Scientist: What surface does this nanobody cover on the HIT domain-containing protein from Microbacterium?

The target sequence is: MPDQTDERADARQDCPLCAEFESTPHVLARTPHAVAFIPPWSRGVPSVAVVPRVHAQSFEKMGFDEFESTFEAAVEIMPSLRKAFDPEGMNFWWDEGAAAGQVLPHTFIELACRFQDSDYRYRPLDELPLRPDGEREAIHKRVLDEMGRDGV

The starting binder is: QVQLQESGGGLVQAGGSLRLSCTVSGRTYGIFALGWFRQAAGKGREFVAAMRWSGGSTYHTDSVKGRFTISKDSAKNTMYLQMNSLKPEDTAVYYCAHLLGFSRRSGRLEVLNWGQGTQVTVSS

Colleague: It covers a hydrophobic patch on two helices, around target Phe85 and Ile139, and the charged loops nearby. Numbering runs sequentially along each chain, without an antibody scheme. All structures and outcomes here are computed, and none is confirmed by experiment.

Scientist: What about histidine in place of Gly30 in CDR1, with asparagine in place of Ser103 and aspartate in place of Ser106 in CDR3?

Colleague: That candidate underperforms badly in silico. Both serines originally hydrogen-bond to the backbone of target Lys83. The changed binder cannot be placed reliably, so the cause is unclear.

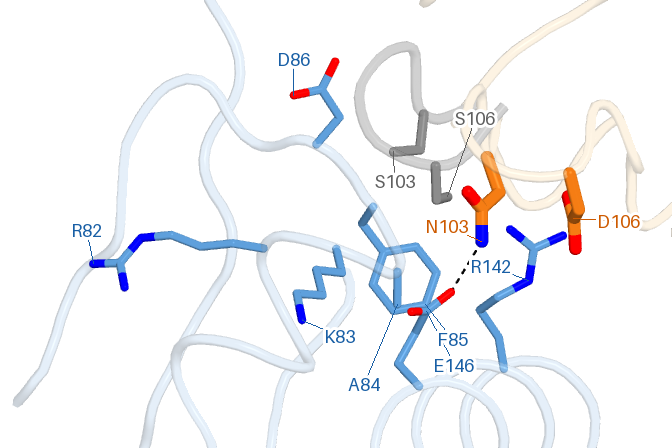
Changes at 103 and 106 near target Lys83 and Phe85, with old side chains gray, new ones orange and target residues blue. Only one of the repeated predictions is pictured each time, with dashes for its possible hydrogen bonds; the text follows the consensus of the predictions, so the two can differ.

Scientist: And asparagine in place of Phe32 and methionine in place of Leu34 in CDR1, with phenylalanine in place of Gly101 in CDR3?

Colleague: They are predicted to improve binding, and all carry forward. Phe32 lay against target Val45, Pro46, Glu135 and Ile139. In a shifted pose, Asn32 hydrogen-bonds to target Arg131, Glu135 and the Val45 backbone. Phe101 trades glycine's backbone hydrogen bond to target Arg142 for packing against Phe85, Phe115 and Arg142. Met34 makes no lasting contact. Polar pairing and hydrophobic burial may both contribute.

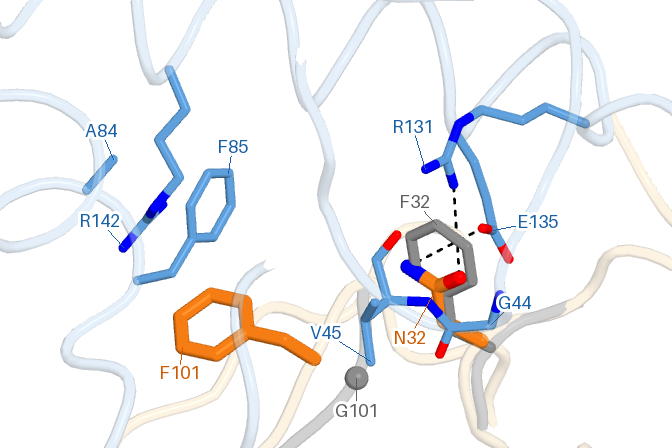
Changes at 32 and 101 near target Glu135 and Phe85, with the old binder superimposed on the new pose.

Scientist: What does asparagine in place of Tyr29 do in CDR1?

Colleague: It outperforms the best design so far in silico and is kept. Either residue rests on target Pro129, but binder Arg27 gains a salt bridge to target Asp133, so the benefit may be indirect.

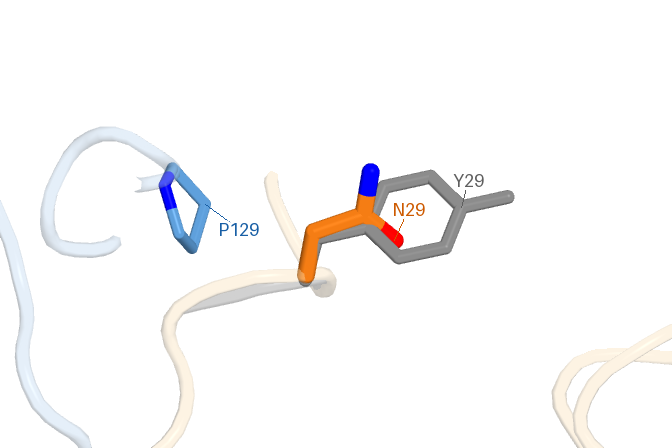
Asparagine in place of Tyr29, beside target Pro129.

Scientist: Suppose we put histidine in place of Gly30, tyrosine in place of Arg52 in CDR2, and aspartate in place of Leu99 in CDR3?

Colleague: That is predicted to impair binding severely, with no dependable pose. Previously, Gly30's backbone bonded to target Ser42, while Arg52 engaged target Phe115, Ser118 and the Gln116 backbone. Leu99 grazed target Glu135, which might repel an aspartate.

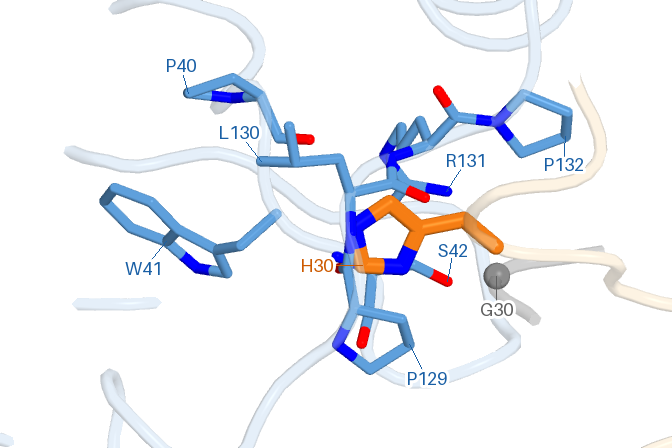
Histidine in place of Gly30 near target Ser42, superimposed on the earlier pose.

Scientist: How about lysine in place of Arg52 and glycine in place of Ser54, both in CDR2?

Colleague: The pair underperforms by a wide margin in silico. Lys52 gives up arginine's contacts and only brushes target Asp117, while glycine loses serine's hydrogen bond to target Asp119. Keeping the positive charge is apparently insufficient here.

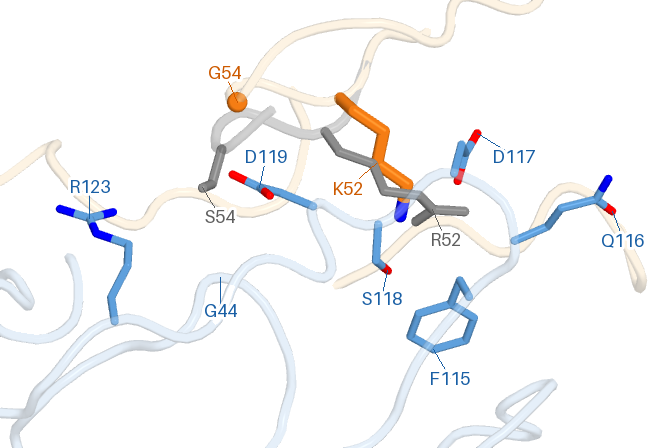
Changes at 52 and 54 near target Phe115, Asp117 and Asp119.

Scientist: In CDR3, what about serine in place of Arg104 and proline in place of Arg105?

Colleague: They are predicted to diminish binding. The arginines formed salt bridges with target Asp117 and Asp86, respectively. Their replacements only pack against the surface, and the pose moves, suggesting these acidic loops suit positive partners.

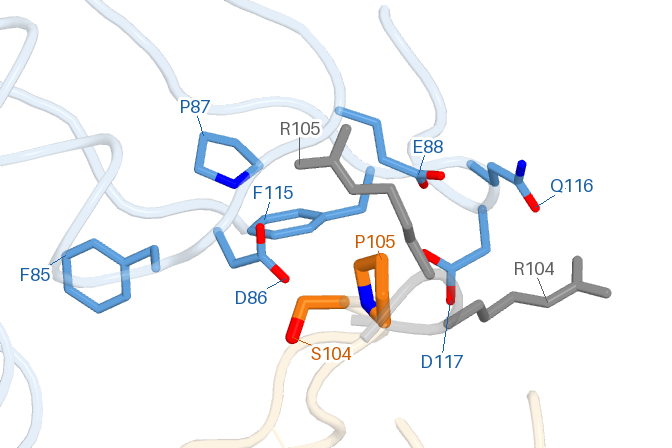
Changes at 104 and 105 near target Asp86, Glu88 and Asp117.

Scientist: Consider arginine in place of Asn32, lysine in place of Phe101 and, also in CDR3, tryptophan in place of Glu110.

Colleague: In silico, this candidate underperforms greatly and has no credible placement. It removes Asn32's hydrogen-bonding amide, Phe101's ring and Glu110's salt bridge to target Arg142. Lysine might also repel that arginine.

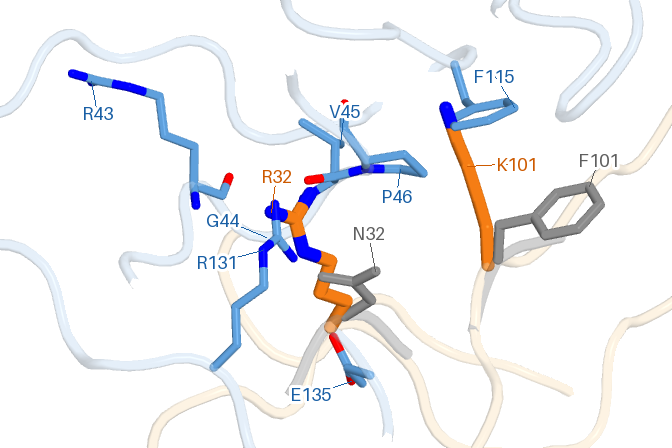
Changes at 32 and 101 near target Val45, Phe115 and Glu135, superimposed on the earlier pose.

Scientist: What of tryptophan in place of Phe101, with serine in place of both Arg104 and Arg108 in CDR3?

Colleague: Together they are predicted to impair binding. Trp101 and Ser104 hold no consistent contacts, and Ser108 loses arginine's hydrogen bonds to the target backbone at Lys83 and Ala84. The larger ring may fit poorly, though its effect isn't isolated.

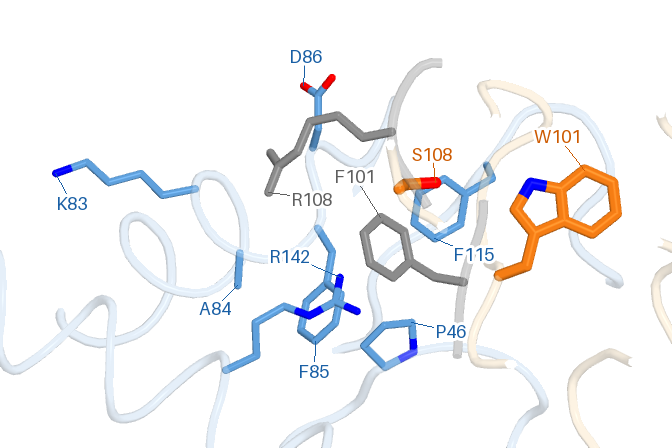
Changes at 101 and 108 near target Lys83, Phe85 and Arg142.

Scientist: And histidine in place of Asn29, with tyrosine in place of Gly55 in CDR2?

Colleague: That combination is predicted to boost binding and becomes the best design so far. His29 stays against target Pro129. Where glycine hardly reached the target, Tyr55 bonds to its Arg43 backbone and nestles against Gly44, Asp117 and Tyr120. That plausibly helps, although other contacts change too: binder Ser103 gains a hydrogen bond to target Asp86, and binder Ser54 loses its bond to Asp119.

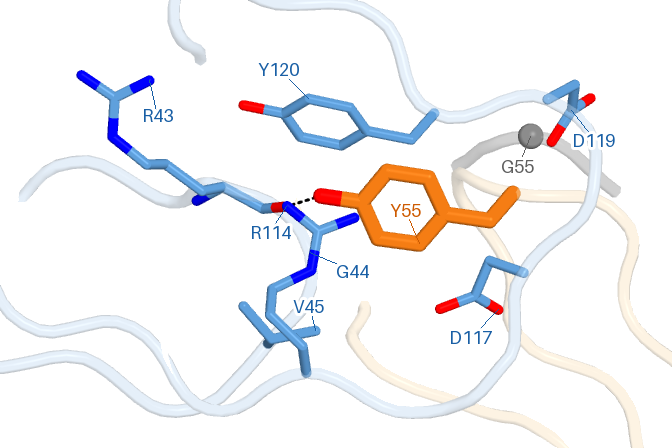
Tyrosine in place of Gly55, near target Arg43, Asp117 and Tyr120.

Scientist: What happens with histidine in place of Ile31 in CDR1 and tyrosine in place of Leu100 in CDR3?

Colleague: The candidate underperforms sharply in silico, and its pose is uncertain. Ile31 lay on target Pro132, and Leu100 among target Phe85, Glu135, Ala138 and Ile139. Bulkier, more polar rings may suit those sites poorly.

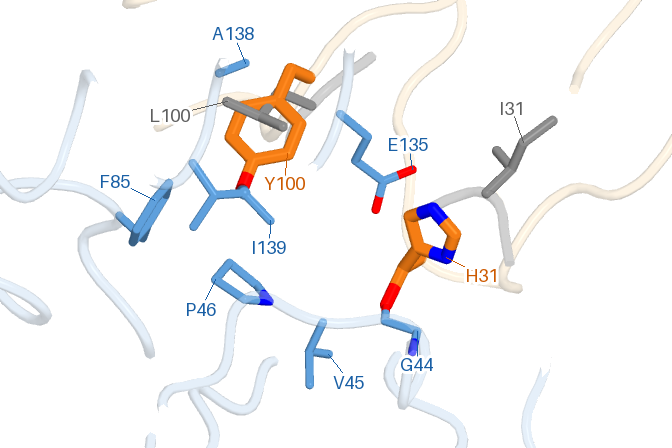
Changes at 31 and 100, with target Phe85, Ala138 and Ile139.

Scientist: And aspartate in place of Gly30, alanine in place of Leu100 and methionine in place of Phe101?

Colleague: They are predicted to diminish binding greatly. No trustworthy pose emerges, but trimming the leucine and removing the ring probably weakens packing around target Phe85. Aspartate could also disturb the backbone bond to target Ser42.

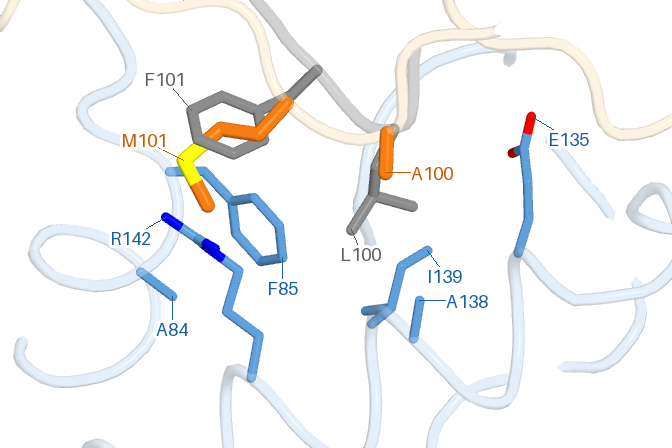
Changes at 100 and 101 near target Phe85 and Ile139, superimposed on the earlier pose.

Scientist: What about glycine in place of Phe101, alone?

Colleague: This reversion underperforms heavily in silico. Packing against target Phe85 and Arg142 disappears with nothing to replace it. Being a single change, it shows that the prediction for this design depends on the phenylalanine.

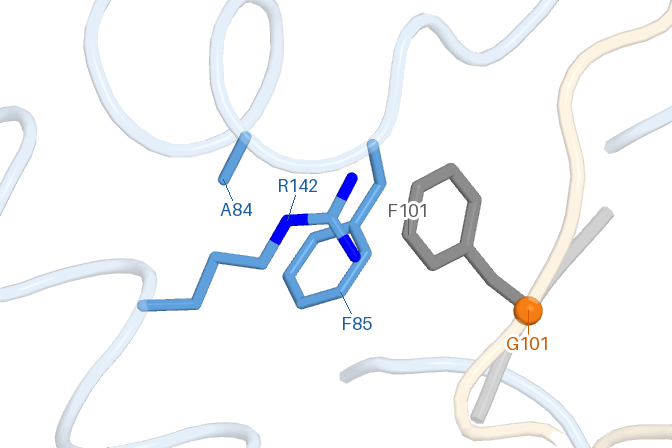
Glycine in place of Phe101, near target Phe85 and Arg142.

Scientist: Take tryptophan in place of Arg27 in CDR1, with glutamate in place of Tyr55 and histidine in place of Ser57 in CDR2.

Colleague: That set is predicted to impair binding substantially. Trp27 still lies against target Leu130 and Pro132 but cannot form the Asp133 salt bridge. Glu55 and His57 merely skim the surface, losing tyrosine's packing and serine's hydrogen bond to target Asp117. That acidic loop may repel glutamate.

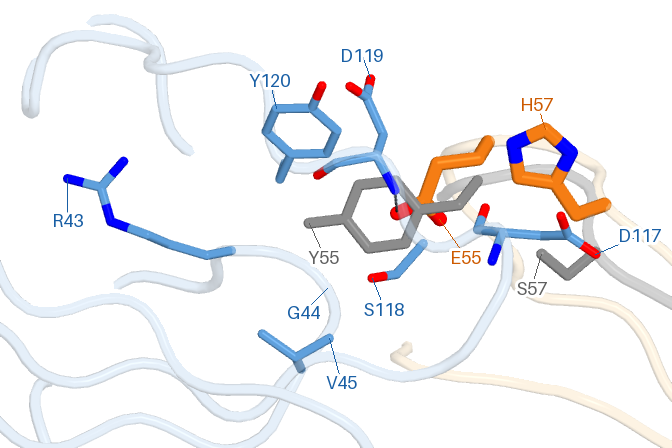
Changes at 55 and 57 near target Asp117, Asp119 and Tyr120.

Scientist: How does methionine in place of His29 fare?

Colleague: It performs about equally in silico, so histidine stays. Both rest on target Pro129, and binder Tyr55 loses contact with target Tyr120 at little apparent cost.

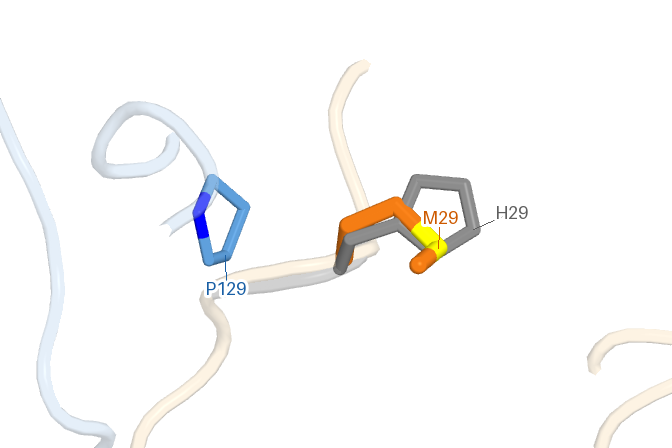
Methionine in place of His29, beside target Pro129.

Scientist: And aspartate in place of Arg27?

Colleague: Predicted binding is essentially unchanged, and arginine stays. Aspartate only grazes target Pro132, giving up the Asp133 salt bridge and the bond to the Arg131 backbone. The contacts don't explain this tolerance.

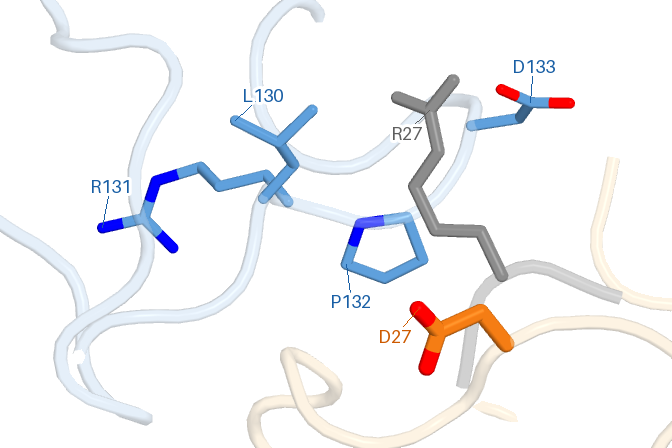
Aspartate in place of Arg27, near target Pro132 and Asp133.

Scientist: Which design is best overall?

Colleague: The one carrying His29, Asn32, Met34, Tyr55 and Phe101. It far outperforms the start in silico, with a confidently modelled interface.

Its sequence is: QVQLQESGGGLVQAGGSLRLSCTVSGRTHGINAMGWFRQAAGKGREFVAAMRWSYGSTYHTDSVKGRFTISKDSAKNTMYLQMNSLKPEDTAVYYCAHLLFFSRRSGRLEVLNWGQGTQVTVSS

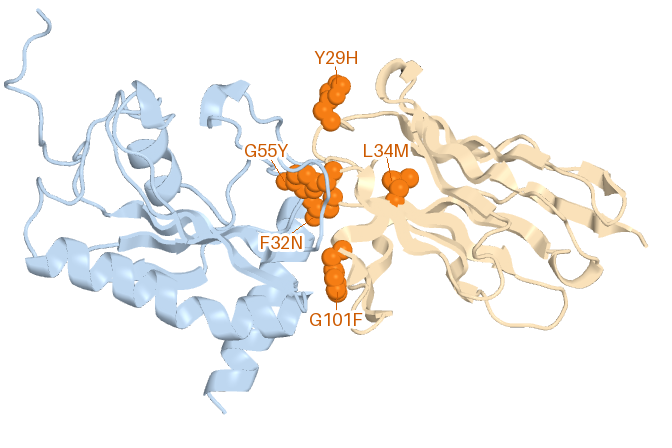
The whole final complex, with the target pale blue, the binder pale orange and side chains that differ from the start as orange spheres.

Scientist: So what does this target want from a binder?

Colleague: The predictions favor a hydrophobic center, with binder Leu100 and Phe101 covering target Phe85. Phe101 has the most direct support. Around it they favor a compact polar side chain at 32 facing target Glu135, a hydrogen-bonding aromatic at 55, arginines at 52, 104 and 105 along the acidic loops, and glutamate at 110 opposite target Arg142, though these preferences come from combined changes. Binder positions 27 and 29 tolerate some variety. The predictions argue against stripping the hydrophobic center, and more tentatively against enlarging it, replacing Gly30 or putting negative charge beside the target's acidic residues.